# Side-chain replacements in a nanobody against UPF0102 protein SAMN04488242_1074

The target is the Actinomycetes UPF0102 protein SAMN04488242_1074.

Target sequence: MVRLGKVSRALGNHGERCAARYLETLGLEIVERNWRCPRGELDIVAFDPAEDTLVFVEVKTRSGPGFGSPLEAITYAKARRLYQLALLWLGSSGRRARHIRVDGVGVLFGGGAPQISHIRGIAS

Starting nanobody, numbered sequentially along the chain: QVQLQESGGGLVQAGGSLRLSCAASGFTFDFNLDGWYRQAPGKEREFVAWILDEILAVYADSVKGRFTISRDNAKNTVYLQMNSLKPEDTAVYYCARLVVEYWKLYDYWGQGTQVTVSS

This is the structural model for those sequences.
């Protein structure tokens, strides 16, 4: 029985690799993956050289049919936490850009090629 | 815009303590990452500590367990409590604030305060 929203660690890692490849097709450079601090974690940090923008990406992976798109789980409170984590990463890494942005990428595995959904810019 | 003013530096004997303060004036933001850097003569400026949301702090390895960063949002002031000071802690200490405003990233810096630790 397939349970809604449950993802094995291996499938989640595969989803993040799919998200990273997708972001690269958009011209983004992957700067960091799976960064952790006491407050939480950042899945992907990417850089858009065309816009001089660091993009902090939350990846959600799902398998099988069920509860909506993978991105339905990104709430306002989670988006605010992602902005806080982005600031902490910037302070710790010393990396800078003109702009920052927080994005969500959903990866749905359902028997064929993975389906990618992408929300650009989540309110702070 | 944002102005940062350090205070609390001075001369102290090894093993002693100091508390630095950084008063911020100007705009306040929902998200403030405040921190301390230091620079010894002839050396590059180095990270000391950052604080987010008054409770999440990150420290350089060289100061962990000896220094504590804190923030009082009501006074818009950041503190660095420095205990068990060593001669190698001698430096000019700068406070900094990292903010995002309308998706732009800004660094604000204070003028610095001297800390000298004698043996």
């Amino acid at each position: 029985m397939v349970r809604l929203g449950k993802v094995s660690r291996a499938l989640g890692n595969h989803g993040e690799r799919c998200a990273a490849r997708y972001l690269e097709t958009l011209g983004l450079e992957i700067v960091e993956r799976n960064w952790r601090c006491p407050r939480g974690e950042l899945d992907i940090v990417a850089f858009d050289p065309a816009e001089d923008t660091l993009v902090f990406v939350e990846v959600k992976t799902r398998s099988g049919p069920g509860f909506g798109s993978p991105l339905e789980a990104i709430t306002y409170a989670k988006a605010r936490r992602l902005y806080q984590l982005a600031l902490l990463w910037l302070g710790s890494s010393g990396r800078r850009a003109r702009h920052i942005r927080v994005d969500g990428v959903g990866v749905l595995f359902g028997g064929g090629a993975p389906q990618i959904s992408h929300i650009r810019g989540i309110a702070s | 815009q944002v102005q940062l003013q350090e205070s609390g530096g001075g001369l102290v004997q090894a093993g002693g303590s100091l508390r630095l303060s950084c008063a911020a004036s100007g705009f306040t933001f929902d998200f403030n990452l405040d921190g301390w850097y230091r620079q010894a003569p002839g050396k590059e400026r180095e990270f000391v500590a950052w604080i987010l949301d008054e409770i999440l702090a990150v420290y350089a390895d060289s100061v962990k367990g000896r220094f504590t960063i804190s923030r009082d949002n009501a006074k818009n002031t950041v503190y660095l409590q420095m205990n068990s000071l060593k001669p190698e802690d001698t430096a000019v200490y700068y406070c900094a604030r990292l903010v995002v405003e309308y998706w732009k990233l800004y660094d604000y810096w204070g003028q610095g305060t001297q800390v000298t630790v004698s043996s």

All structures and binding effects here are computed predictions, so experiments might show otherwise.

## L52T+L56M+V58I+D107E

The binder is modified through L52T+L56M+V58I+D107E, and its predicted affinity rises sharply. In CDR2, Thr52 hydrogen-bonds to target Gln84, which leucine only rested against. Met56 gives up target Pro38 but reaches Gln84 and Leu85, while Ile58 stays against target Leu88. In CDR3, Glu107 preserves the salt bridge to target Arg96.

Elsewhere, binder Tyr37 gains a hydrogen bond to target Arg96, and binder Glu54 pairs with target Arg80. A closer fit along the target helix may explain the gain, though no single replacement can be credited. All four are carried forward.

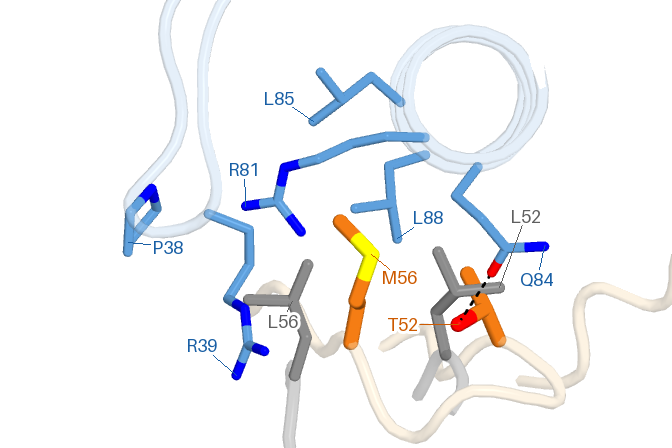
L56M and L52T near target Arg39, Gln84, Leu85 and Leu88, with old side chains gray, new ones orange and target residues blue. In every panel, a dashed line is a polar contact in that particular model; the text goes by what most predictions agree on, which may be fewer bonds.

## L33V+L105F

The L33V+L105F variant is predicted to associate less readily than the best design so far. Val33 in CDR1 still meets target Leu87 and Leu88, and Phe105 in CDR3 spreads beyond target Leu90 to Leu87, Arg96 and Ile100. However, binder Thr52 loses its hydrogen bond and binder Leu98 leaves target Arg96. The larger ring may gain contact at the expense of other residues. Neither replacement is kept.

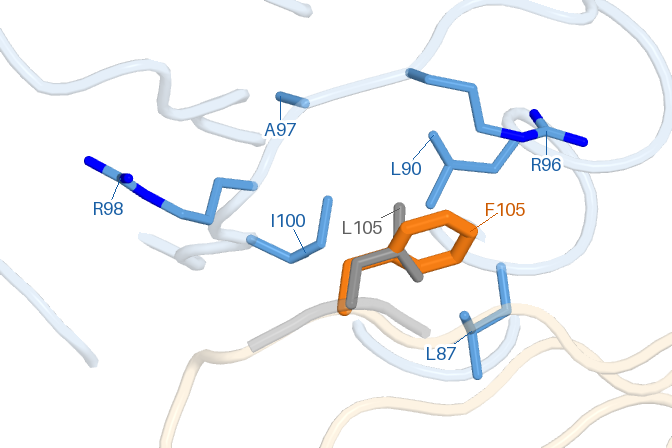
L105F among target Leu87, Leu90, Arg96 and Ile100.

## I58R+W103Q

The computed effect of I58R+W103Q on binding is roughly neutral. Binder Arg58 trades nonpolar contact with target Leu88 for a hydrogen bond to Ser92. Binder Gln103 retains the backbone hydrogen bond to target Ile100, an interaction that needs no aromatic ring. The pair is not adopted.

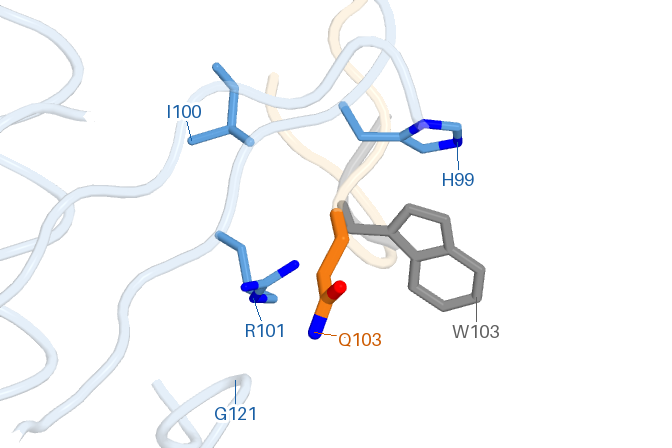
W103Q beside target His99, Ile100 and Arg101.

## T52V+E54Y+I58Y+E107W

Against the best design so far, T52V+E54Y+I58Y+E107W loses heavily on predicted affinity. The binder cannot be placed reliably, so its new contacts are unknown. The replacements remove the hydroxyl that bonds to target Gln84 and the carboxylates that pair with Arg80 and Arg96, and they add bulk near target Leu88. Any of these could contribute, and all are discarded.

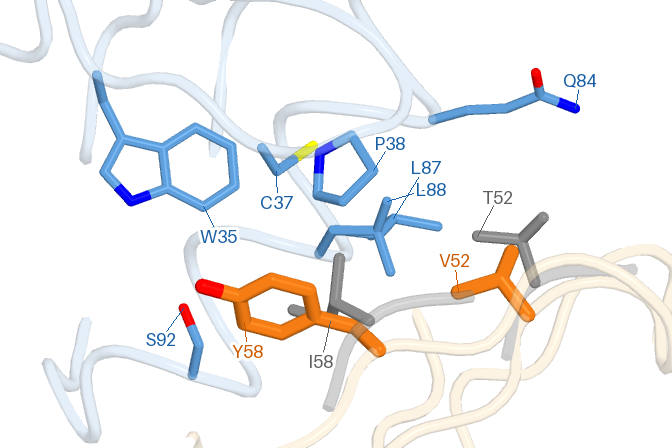
I58Y and T52V with target Trp35, Gln84, Leu88 and Ser92.

## W103Y+K104R

After W103Y+K104R, modelled binding improves. Binder Tyr103 keeps the backbone bond to target Ile100 and adds contact with Arg101. Binder Arg104, like the lysine before it, lies against target His99 and near the like-charged Arg98. Binder Leu105 now also reaches target Ile100, suggesting that CDR3 sits better along this strand. Both replacements are carried forward.

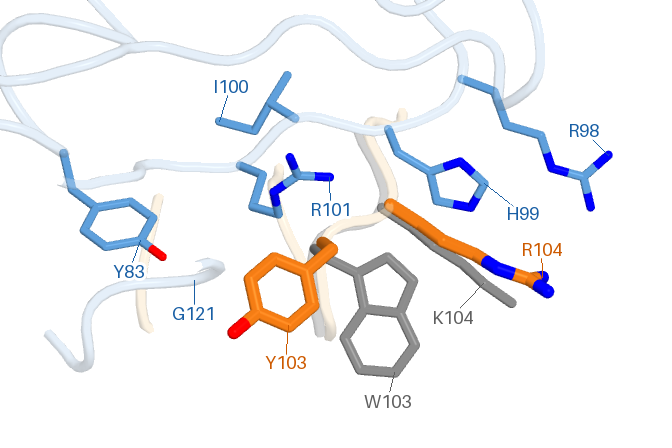
W103Y and K104R along target Arg98, His99, Ile100 and Arg101.

## M56Q

The prediction for M56Q is impaired binding. Methionine lies across target Arg39, Gln84, Leu85 and Leu88, whereas glutamine retains only Arg39. The two side chains are similar in length, so the likely cause is that a polar amide suits the leucine patch less well than a thioether. Met56 stays.

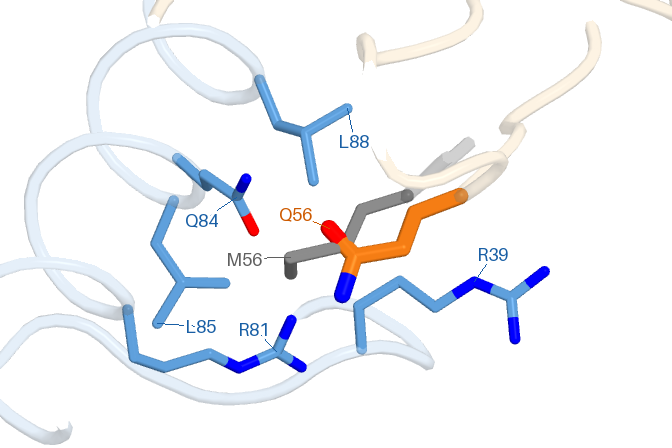
M56Q near target Arg39, Gln84, Leu85 and Leu88.

## V100M

With V100M in CDR3, the binder's expected affinity falls. Methionine keeps valine's contact with target Ile100 and extends to Tyr83, but binder Tyr103 comes away from target Arg101. The longer side chain may disturb the seating of the loop, and valine is retained.

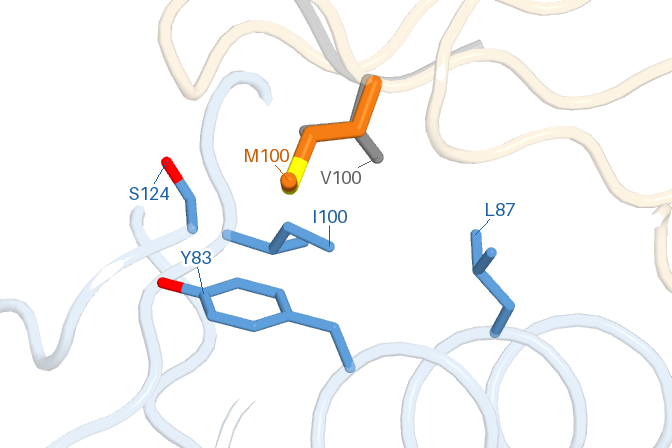
V100M beside target Tyr83 and Ile100.

## A57S+Y103W+Y106F+E107D

The A57S+Y103W+Y106F+E107D variant is modelled as binding less readily than the best design so far. Binder position 57 only grazes the target and 106 makes no lasting contact, before or after. Trp103 exchanges target Arg101 for packing against Tyr83 and Ile100, and the shorter Asp107 still pairs with target Arg96. Binder Phe31 and Leu33 lose target Arg80 and Leu88, respectively. The cause cannot be isolated, and none of the four is kept.

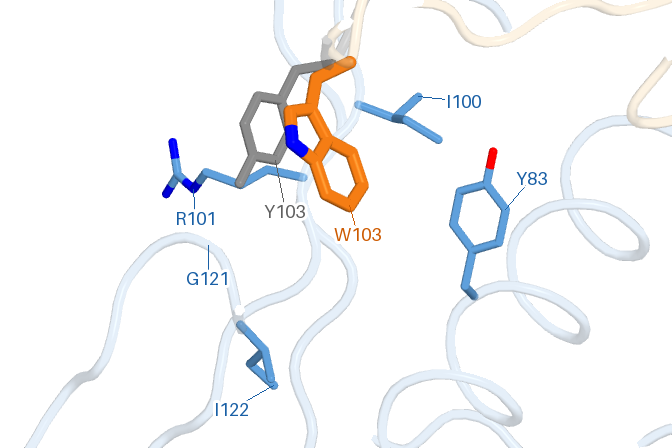
Y103W near target Tyr83, Ile100 and Arg101.

## F31D+Y103W

The predicted effect of F31D+Y103W is unfavorable. Asp31 in CDR1 forms a salt bridge with target Arg80 and still touches Tyr83, but lacks phenylalanine's contact with Ser124. Binder Trp103 leaves target Arg101 for Ala123 and Ser124. Either the lost phenyl ring or the returning tryptophan could outweigh the new charge pair. Both replacements are dropped.

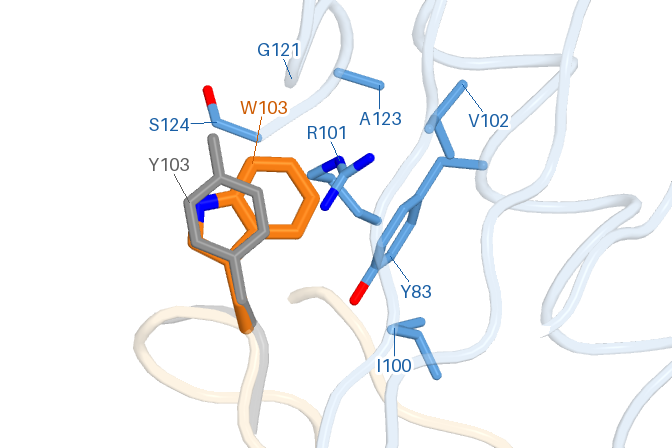
Y103W with target Ile100, Arg101, Ala123 and Ser124.

## E54G+L105I

Compared with the best design so far, E54G+L105I loses by a wide margin on computed affinity. Binder Gly54 has no side chain to pair with target Arg80 or rest on Gln84. Binder Ile105 preserves leucine's contacts and adds target His99, while binder Tyr37 loses its bond to target Arg96. The missing salt bridge is a plausible cause, although glycine's flexibility or isoleucine's branching may also matter. Neither is retained.

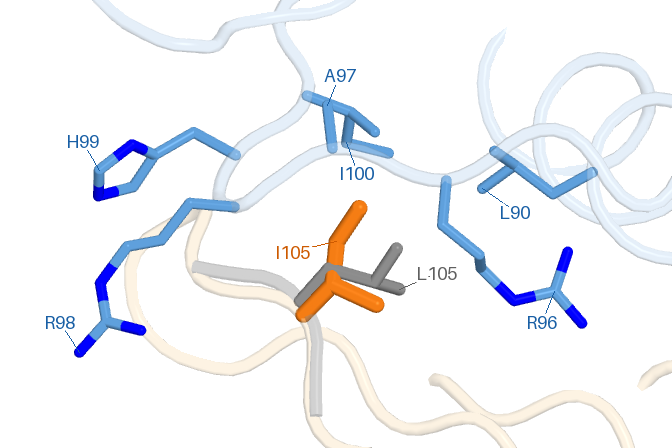
L105I among target Leu90, Arg98, His99 and Ile100.

## E107A

After E107A, predicted binding deteriorates greatly. Glutamate forms a salt bridge with target Arg96, whereas the short, uncharged alanine makes no persistent contact. Because this replacement comes alone, it points to the charge pair as an important anchor. Glu107 stays.

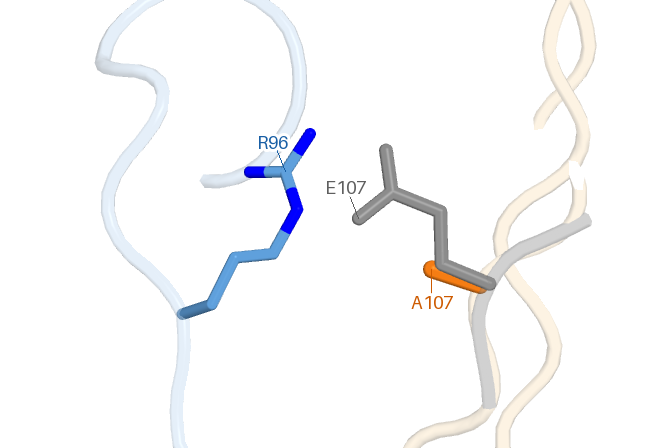
E107A opposite target Arg96.

## L33S

For L33S, the prediction is improved binding. Serine keeps leucine's contact with target Leu87 but gives up Leu88. Binder Trp50 shifts its hydrogen bond from the backbone of target Gly91 to that of Leu87. In the binder's framework, Tyr37 now bonds to the Gly91 backbone and Phe47 settles against the same target residue.

A small polar side chain may let these neighbors fit the helix better. Valine is also smaller than leucine, but its pairing with L105F obscures that comparison. Ser33 is carried forward.

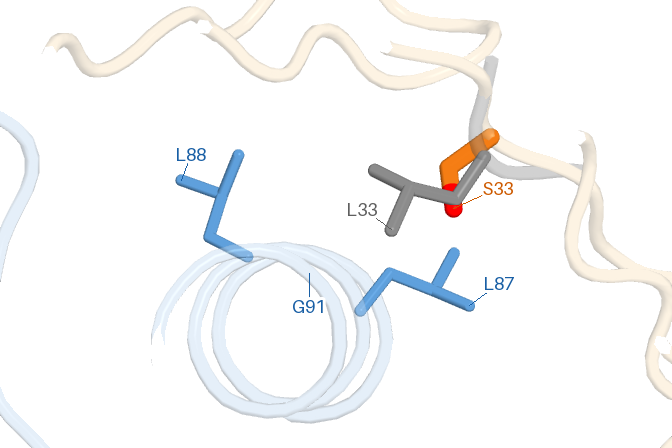
L33S beside target Leu87, Leu88 and Gly91.

## F31L+S33R+I58D+R104L

When the binder receives F31L+S33R+I58D+R104L, its predicted affinity drops steeply. No dependable bound arrangement emerges, so any explanation is tentative. Binder Arg33 brings bulk and charge where serine meets target Leu87, and Asp58 puts a charge where isoleucine now touches target Trp35, Cys37 and Leu88. The leucines replace side chains that lie against target Tyr83 and His99. The design is set aside.

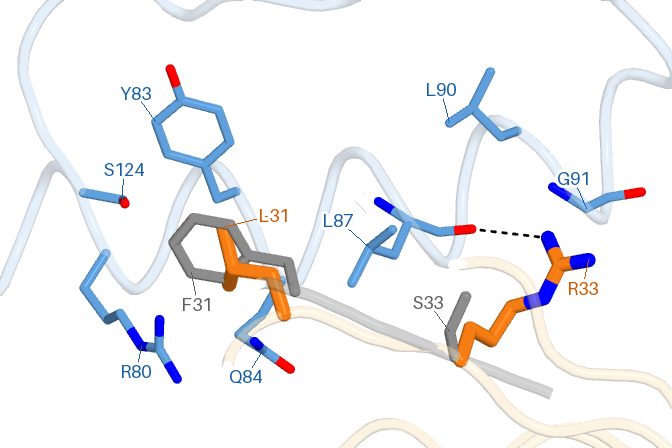
F31L and S33R with target Arg80, Tyr83 and Leu87.

## D53Q+A57V

The D53Q+A57V variant is expected to associate about as readily as the best design so far. In CDR2, Gln53 loses aspartate's hydrogen bond to target Gln84, and Val57, like alanine, only brushes target Leu88. A new backbone hydrogen bond between binder Ile55 and target Arg39 may compensate. Neither replacement is adopted.

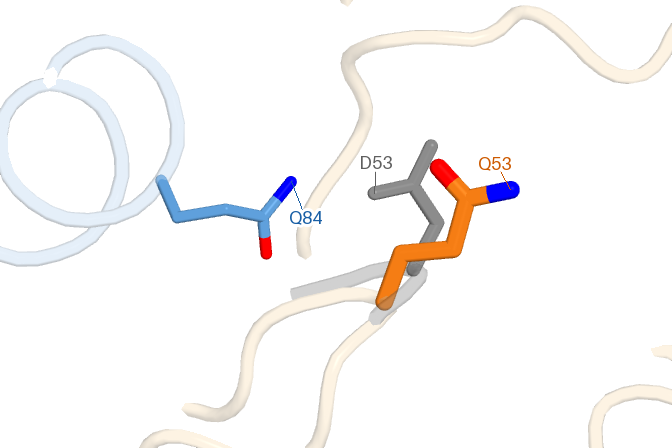
D53Q next to target Gln84.

## W50F+T52Y+M56L+L98F

The modelled effect of W50F+T52Y+M56L+L98F is strongly unfavorable. Binder Phe50 lacks the indole NH that bonds to the backbone of target Leu87, and Tyr52 does not reproduce threonine's bond to target Gln84. Binder Leu56 loses target Gln84 and Leu85, although binder Phe98 adds target Gly91. Hydrogen bonds from binder Tyr37 to target Arg96 and from binder Asp53 to target Gln84 also disappear, suggesting a disrupted polar network. All four replacements are rejected.

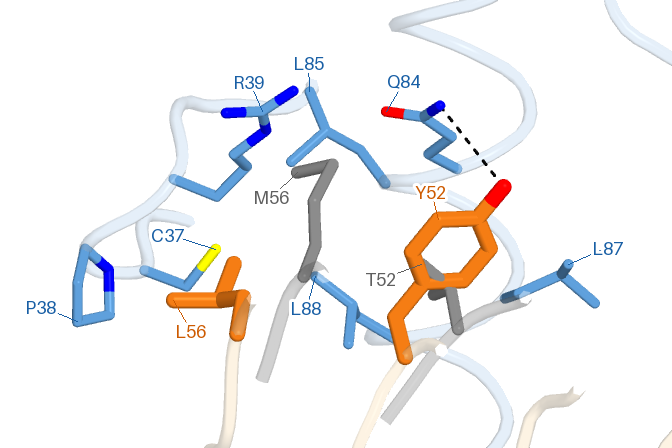
M56L and T52Y near target Arg39, Gln84, Leu87 and Leu88.

## Y103G

Against the best design so far, Y103G roughly ties on predicted affinity. Glycine loses tyrosine's contact with target Arg101 but maintains the backbone bond to Ile100, as every residue tried here does. This suggests that the position works mainly through its backbone, and that the gain from W103Y+K104R may reflect removing tryptophan or adding arginine. Tyr103 is kept.

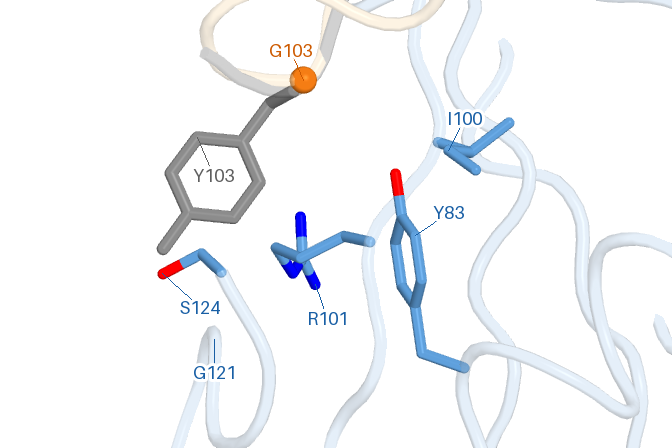
Y103G beside target Tyr83, Ile100 and Arg101.

## What the target wants from a binder

The best design overall carries L33S+L52T+L56M+V58I+W103Y+K104R+D107E. It is predicted to bind far better than the starting nanobody, with a confidently modelled interface.

Final sequence: QVQLQESGGGLVQAGGSLRLSCAASGFTFDFNSDGWYRQAPGKEREFVAWITDEIMAIYADSVKGRFTISRDNAKNTVYLQMNSLKPEDTAVYYCARLVVEYYRLYEYWGQGTQVTVSS

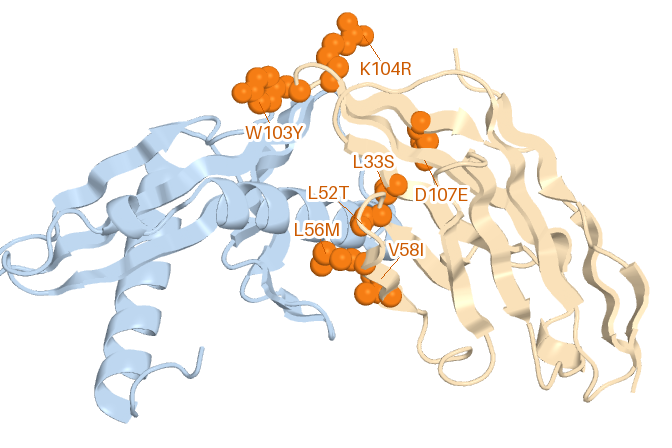
The final complex, with the target pale blue, the binder pale orange and side chains that differ from the start as orange spheres.

The predictions favor acidic residues facing the target's arginines, most clearly Glu107 opposite Arg96 and probably Glu54 opposite Arg80. Around target Leu85 and Leu88 they favor nonpolar Met56, with Ile58 alongside, though position 58 appears to tolerate arginine. A small Ser33 suits the target helix, together with hydrogen bonds from binder Tyr37, Trp50 and Thr52. In CDR3, positions 103 and 105 pair through their backbones with target Ile100 and Arg98, and 103 needs no large side chain.

The predictions argue against removing the charge at binder position 107, placing a polar amide at 56 or lengthening Val100. Less certainly, since the evidence comes from combined replacements, they disfavor losing the ring at 31, adding bulk at 33, 52 or 105, and restoring tryptophan at 103. Larger side chains here often gain contacts of their own while the design loses others and its predicted binding weakens.